# Side-chain swaps in a minibinder against an AsnC/Lrp ligand-binding domain

The target was an AsnC/Lrp transcription regulator ligand-binding domain protein from the PVC group of bacteria.

Target sequence: MDPLLQVLKARARESVDDLAALLNVTPDEVRTRMADYERRGVIRGYRAVLDEDEAAENKVVAIIEVKVTPEREGGFNHIAHRVCRFPEVVSAYLVSGQADLLLFIEGTDLRTVARFVSEKLSVIPGVTATATSFMLKTYKSHGFLMDAPDERERLSVSP

Starting binder, 85 residues: GKSLSEENLALILLRIFEFMGRASDEILERIVKLFSRSFKEDPAALKALEEYLRELKNSKDEEDKKIFKRVVKAAEKNGIKVKVN

Predicted structure:
């Protein structure tokens, strides 16, 4: 993988000058390569990885396991693409396991999430079961540690 | 039917309350804070919380009475006005 992409996965806010120095290339080369990756869709976007507690974000996140029976054509892709149109869905994955799709849903409150499940998700032809969990605490997200283990807890853990 | 979202909300809240009863103080406070908008703005969610609190208050189990005090304290910290008397 291109070293520029490797660095950007971890530190996307580094300045062009700092990236150029790190990679031993010119700033113009960095600008050109980043613009090319963006145009080609290799880079889909940039976003901050936030500590939701410190950012005081007022939202709830639900994790929804979805079982599907693929319809006549398109298989899982048809259902997944339809689900992805809902703005509440911030992530959607085809998974190997007892469920077929794993969704991450954002809402302002519990009722909003419950309504999404009953009115938008469960009514899709081919959706046969759903199970909803709520994200209660984030320990690590996208490689960023949000909560460090308690020293006492680490010492007390044994096989 | 039109009560389906009400049934889903009730089931969600039941599972949340069950988890709170087994949670550490940190996690319990986090749960109450995370859903505080629901408890302050949704009468059905507040009613469910108040019913849960009444069950804890009236329980003969000493652990339930401890949980009651912890949940009331967390609710007060988040501006949730509960009526359990």
């Amino acid at each position: 993988m291109d070293p520029l992409l490797q660095v950007l996965k971890a530190r996307a806010r580094e300045s062009v000058d700092d990236l150029a120095a790190l990679l031993n290339v010119t700033p113009d080369e960095v600008r050109t390569r980043m613009a090319d990756y963006e145009r080609r869709g290799v880079i889909r976007g940039y976003r901050a990885v936030l500590d939701e507690d410190e950012a005081a974000e007022n939202k709830v996140v639900a994790i929804i396991e979805v079982k599907v029976t693929p319809e006549r054509e398109g298989g899982f892709n048809h259902i997944a693409h339809r689900v992805c149109r809902f703005p509440e869905v911030v992530s959607a994955y085809l998974v190997s396991g007892q469920a077929d799709l794993l969704l991450f849903i954002e809402g302002t409150d519990l009722r909003t999430v419950a309504r999404f499940v009953s009115e938008k998700l469960s009514v899709i032809p081919g959706v046969t079961a759903t199970a909803t969990s709520f994200m209660l605490k984030t320990y690590k997200s996208h490689g960023f540690l949000m909560d460090a283990p308690d020293e006492r807890e680490r010492l007390s853990v044994s096989p | 039917g039109k009560s389906l979202s009400e049934e889903n909300l009730a089931l969600i809240l039941l599972r949340i309350f069950e988890f709170m009863g087994r949670a550490s103080d940190e996690i319990l406070e986090r749960i109450v804070k995370l859903f505080s908008r629901s408890f302050k703005e949704d009468p059905a969610a507040l009613k469910a919380l108040e019913e849960y609190l009444r069950e804890l208050k009236n329980s003969k189990d000493e652990e339930d009475k401890k949980i009651f005090k912890r949940v009331v304290k967390a609710a007060e910290k988040n501006g949730i006005k509960v009526k359990v008397n």

The site combined a target helix bearing Leu110, Arg111 and Ala114, strand residues Val60 and Phe134, and a loop bearing Leu136 and Lys137, with Asp53 nearby. The binder faced it with helices 1 and 2. All structures and effects on binding here were computed, and none was measured. Each design was compared with its parent, the best design up to that point.

## R30K and D42Y

Together, R30K and D42Y were predicted to impair binding. In binder helix 2, Arg30 had formed a salt bridge with target Asp53 and rested against Leu136 and Lys137. Asp42, in a binder loop, had paired with target Arg111. Lysine kept the charge with less reach, while tyrosine removed a charge. The new complex could not be modelled reliably, and neither swap could be blamed individually.

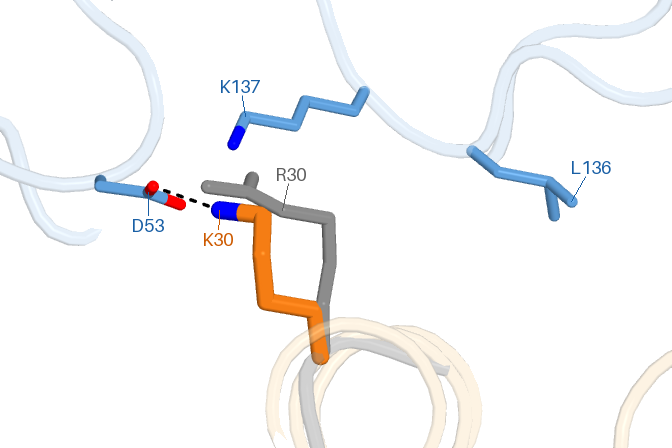
R30K near target Asp53, Leu136 and Lys137, with the old side chain gray, the new one orange and target residues blue. These views use one predicted model apiece and draw its polar contacts as dashes; some don't hold up in repeat predictions, and the text doesn't count them.

## D42T

D42T on its own was a predicted loss. Threonine has no charge to offer target Arg111, so losing the salt bridge was a plausible cause, although the pose was too uncertain to show new contacts.

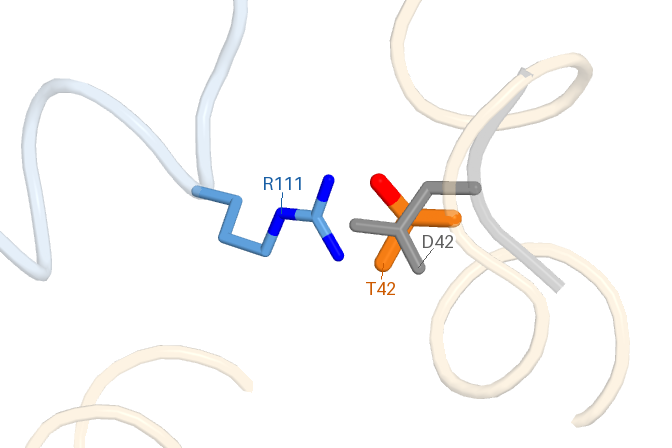
D42T beside target Arg111.

## L9W

L9W was predicted to be neutral. Leu9, in binder helix 1, had touched target Leu110 and Arg111. The larger tryptophan reached Leu110, Ala114 and Phe134, but binder Leu13 lost contact with Leu110. These changes may have cancelled out, and the parent was kept.

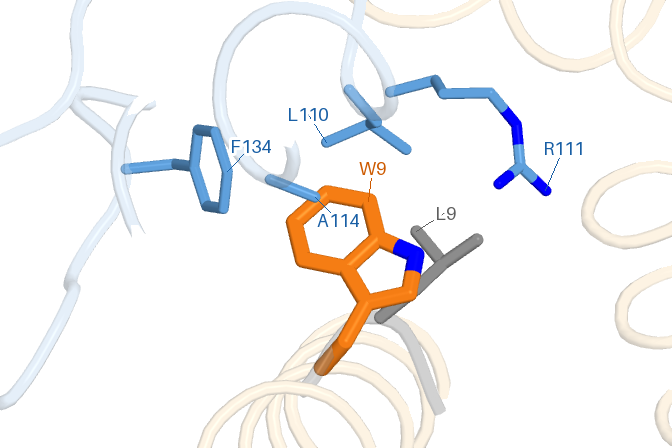
L9W with target Leu110, Arg111, Ala114 and Phe134, the old binder overlaid on the new pose.

## L9I

With L9I, the modelled interaction stayed about as strong. Isoleucine, which branches closer to the backbone, still touched target Arg111, but both it and binder Ile16 came away from Leu110. Position 9 seemed to tolerate different hydrophobic shapes, and leucine stayed.

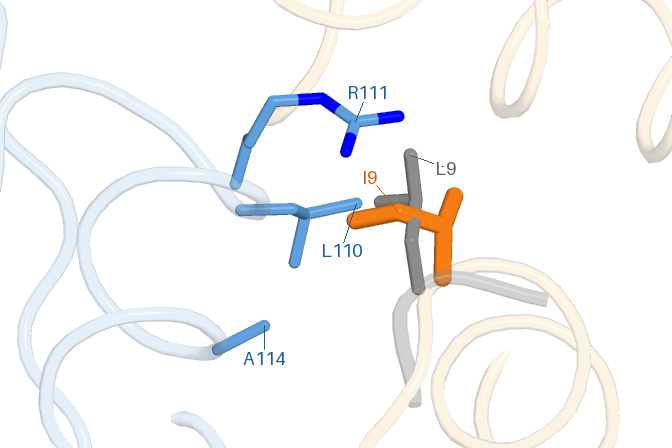
L9I near target Leu110, Arg111 and Ala114.

## R30V

R30V was predicted to be deleterious, and its pose was unreliable. Short, uncharged valine could not reproduce arginine's salt bridge to target Asp53. It also suits helices less well, which may have contributed.

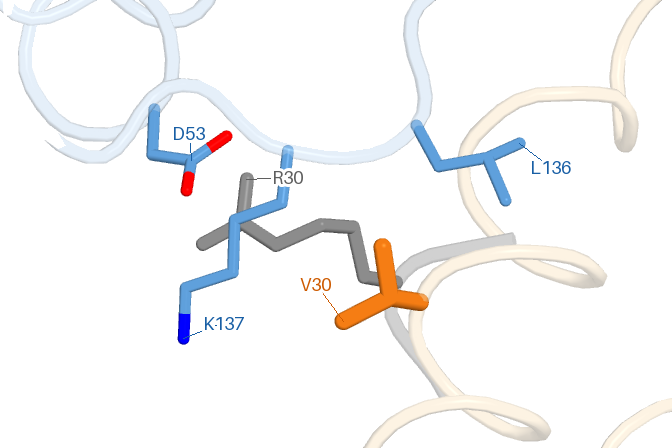
R30V near target Asp53, Leu136 and Lys137.

## R30Q and F35M

The modelled interaction got weaker with R30Q and F35M. Phe35, in binder helix 2, had nestled among target Val60, Leu110, Phe134 and Leu136. Methionine replaced its rigid ring with a flexible chain, while glutamine removed the charge facing Asp53. Either could have mattered, and no dependable pose emerged. The starting binder remained the parent.

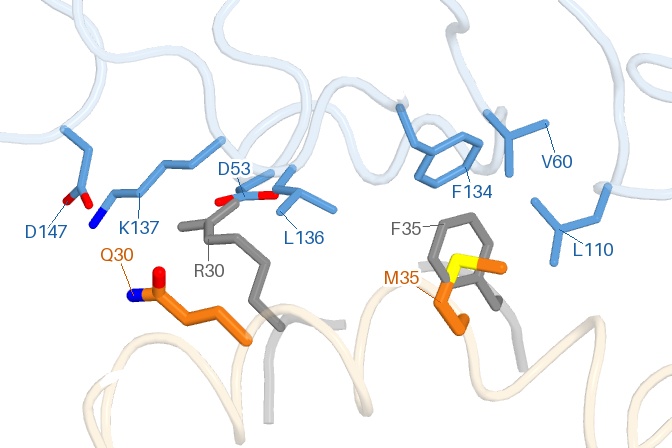
R30Q and F35M with target residues including Asp53, Val60, Leu110, Phe134 and Leu136.

## L4P and E6D

L4P with E6D was a predicted gain. Both lay near the start of binder helix 1. Pro4 only grazed target Ser118, as leucine had. Glu6 had merely brushed target Arg111, whereas the shorter Asp6 formed a salt bridge with it, and binder Ser5 gained a hydrogen bond to the same arginine.

Aspartate may have positioned its charge better, and proline may have steadied the helix's first turn. Their contributions could not be separated, and both entered the new parent.

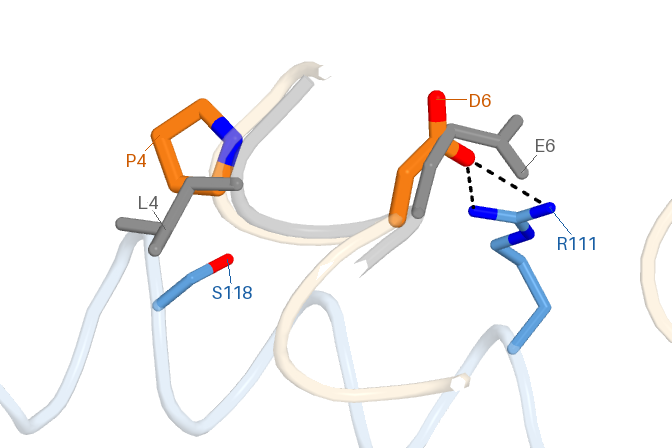
L4P and E6D near target Arg111 and Ser118.

## I27Y

I27Y was predicted to impair binding. In this parent, Ile27 of binder helix 2 lay just within reach of target Lys137 and Tyr139. Tyrosine pressed against Lys137 and Leu155 and hydrogen-bonded to Tyr139, but binder Glu26 lost its salt bridge to Lys137. The ring's new contacts may have been worth less than that charge pair.

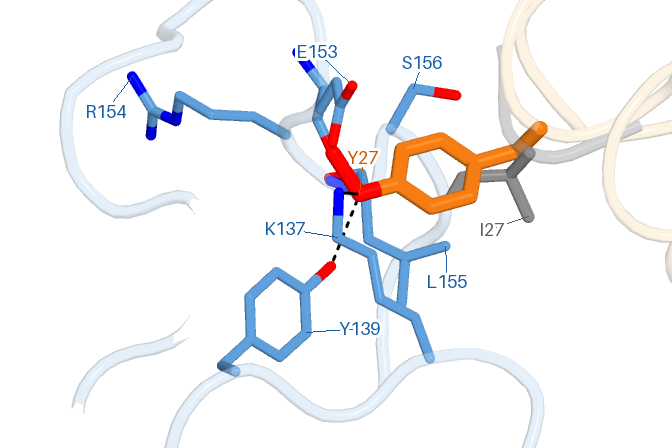
I27Y with target residues including Lys137, Tyr139 and Leu155.

## L9H and F19I

Combining L9H and F19I gave a large predicted loss. In binder helix 1, Leu9 had covered target Leu110, and Phe19 had covered Leu136. Histidine brought polarity to one hydrophobic contact, and isoleucine offered less reach at the other. Both were plausible liabilities, but the pose was uncertain and neither swap was tested alone.

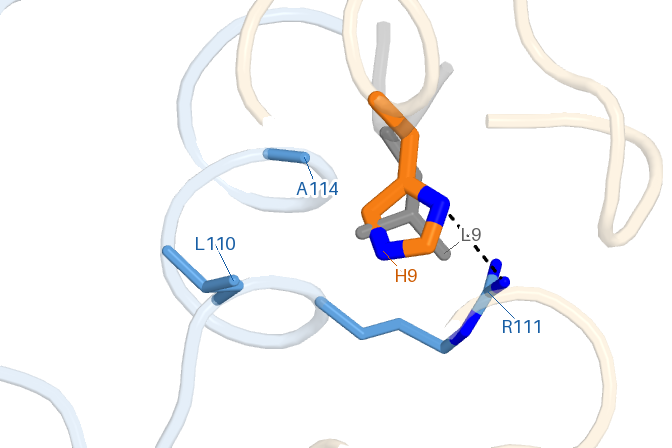
L9H near target Leu110, Arg111 and Ala114.

## I12L

I12L left predicted binding essentially unchanged. Ile12, in binder helix 1, had sat against target Ala114 and Phe134. Leucine kept those contacts and added Thr132, while binder Ile16 reached Phe134. The extra contacts brought no evident benefit, so the swap was not retained.

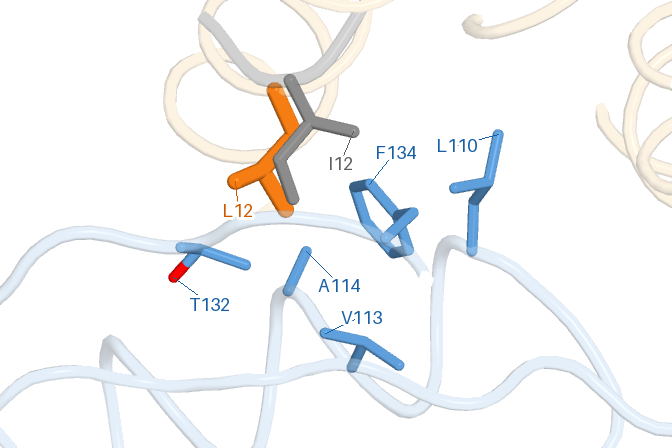
I12L among target Leu110, Val113, Ala114, Thr132 and Phe134.

## D6K

Reversing a charge with D6K weakened the modelled interaction. Binder Asp6 had paired with target Arg111, but lysine found no lasting partner. Binder Ser5 lost its hydrogen bond to Arg111 and its contact with Arg115, and Asn8 left Ala114. Binder Glu7 gained hydrogen bonds to target Thr132, apparently without compensating. Repulsion from Arg111 may have shifted this end of the helix.

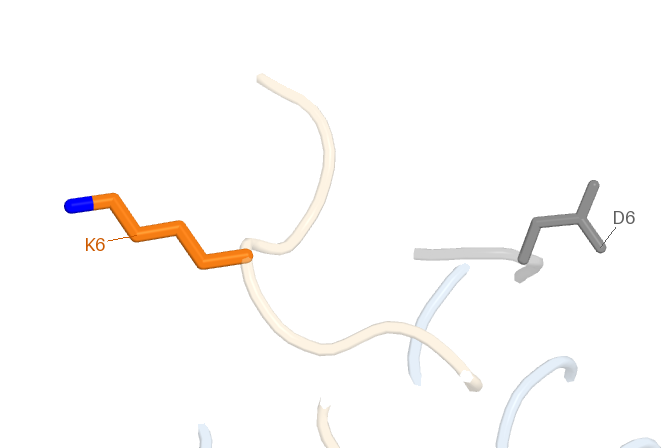
D6K, with the old binder overlaid on the new pose and no target residue near enough to draw.

## R30Q

R30Q by itself was predicted to be deleterious. Binder Gln30 made only glancing contact with target Lys137, and the salt bridge to Asp53 was gone. Arginine's positive charge had sat close to that of Lys137, but pairing with Asp53 appeared to outweigh any repulsion.

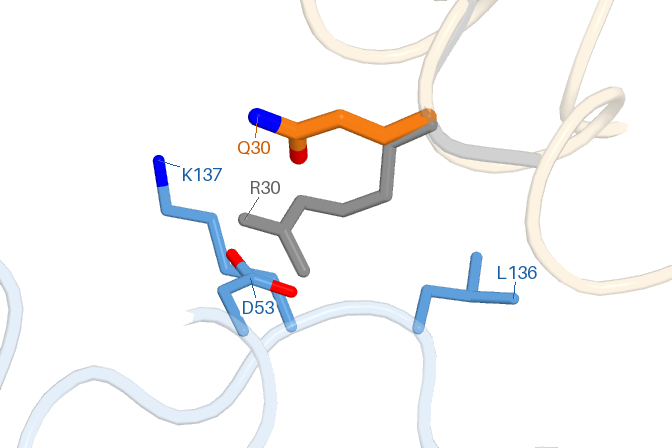
R30Q near target Asp53, Leu136 and Lys137.

## R30Y

The modelled interaction got much weaker with R30Y, and the binder could not be placed reliably. Like valine and glutamine, tyrosine lacked a charge for target Asp53. Its rigid ring may also have fitted poorly beside Lys137. The parent kept Arg30.

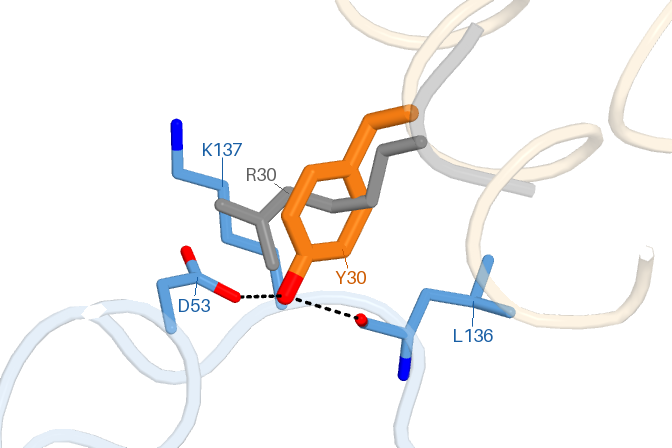
R30Y beside target Asp53, Leu136 and Lys137.

## N8E

N8E produced a large predicted gain. Asn8, in binder helix 1, had touched target Ala114. The longer glutamate also reached Val117, and binder Ser5 gained a backbone hydrogen bond with target Arg111.

Glu8 formed no salt bridge, and these modest contacts did not fully explain the size of the effect. Glutamate favors helices more than asparagine does, and its charge suits a helix's N-terminal end, so it may have stabilized the binder locally. This design became the parent.

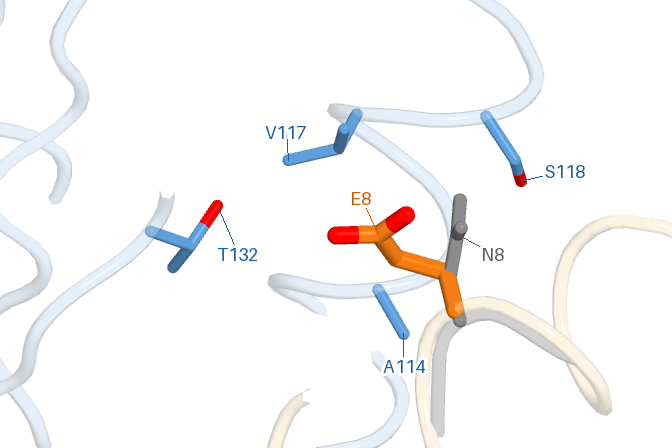
N8E near target Ala114, Val117, Ser118 and Thr132.

## I12F

I12F was predicted to improve binding. In this parent, binder Ile12 touched target Ala114, Thr132 and Phe134. Phenylalanine kept these and extended to Val113. Binder Ser5 gained contact with Ala114 but lost its backbone hydrogen bond with Arg111. Since similarly sized leucine had been neutral in an earlier parent, the benefit plausibly came from a larger ring filling this mostly hydrophobic patch. The swap was kept.

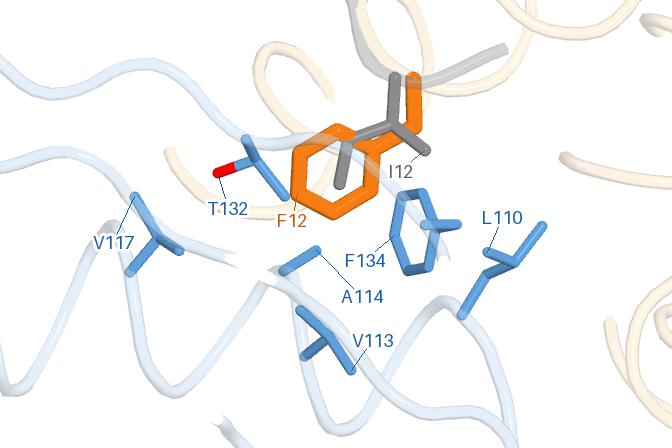
I12F among target Leu110, Val113, Ala114, Val117, Thr132 and Phe134.

## The resulting binder

The best design carried L4P, E6D, N8E and I12F, all in helix 1. Its predicted binding was far better than that of the starting binder, and its interface was modelled with confidence.

Final sequence: GKSPSDEELALFLLRIFEFMGRASDEILERIVKLFSRSFKEDPAALKALEEYLRELKNSKDEEDKKIFKRVVKAAEKNGIKVKVN

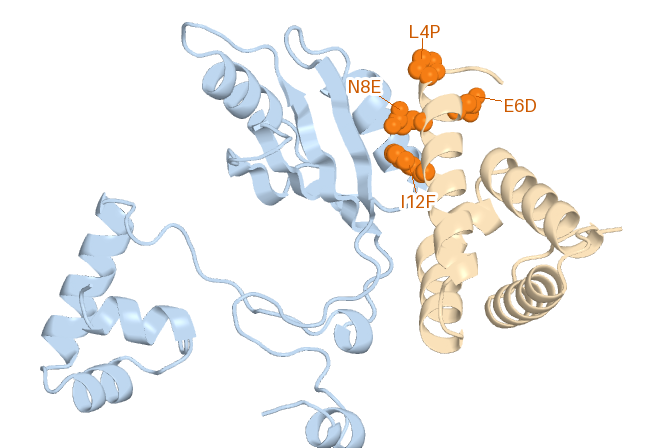
The final complex, with the target pale blue, the binder pale orange and the changed side chains as orange spheres.

## What this target wants from a binder

The predictions favored a hydrophobic center flanked by charge pairs. Binder Leu9, Leu13 and Ile16 covered target Leu110, while Phe19, Ile31, Leu34 and Phe35 gathered around Leu136, though most were never tested individually. Position 12 did best with phenylalanine against target Val113 and Phe134, and position 9 tolerated leucine, isoleucine or tryptophan.

Around that center, the models favored arginine at binder position 30 for target Asp53, and aspartates at 6 and 42 for Arg111. Binder Glu26 paired with target Lys137, and Ser5 and Ser38 supplied hydrogen bonds. Near the start of helix 1, glutamate was strongly preferred to asparagine at position 8, and Pro4 was favored in combination with Asp6.

The predictions argued against removing the charge at 30 or 42, placing lysine at 6, putting tyrosine at 27, or combining His9 with Ile19. Added contacts did not guarantee a predicted gain, particularly when an existing salt bridge was lost.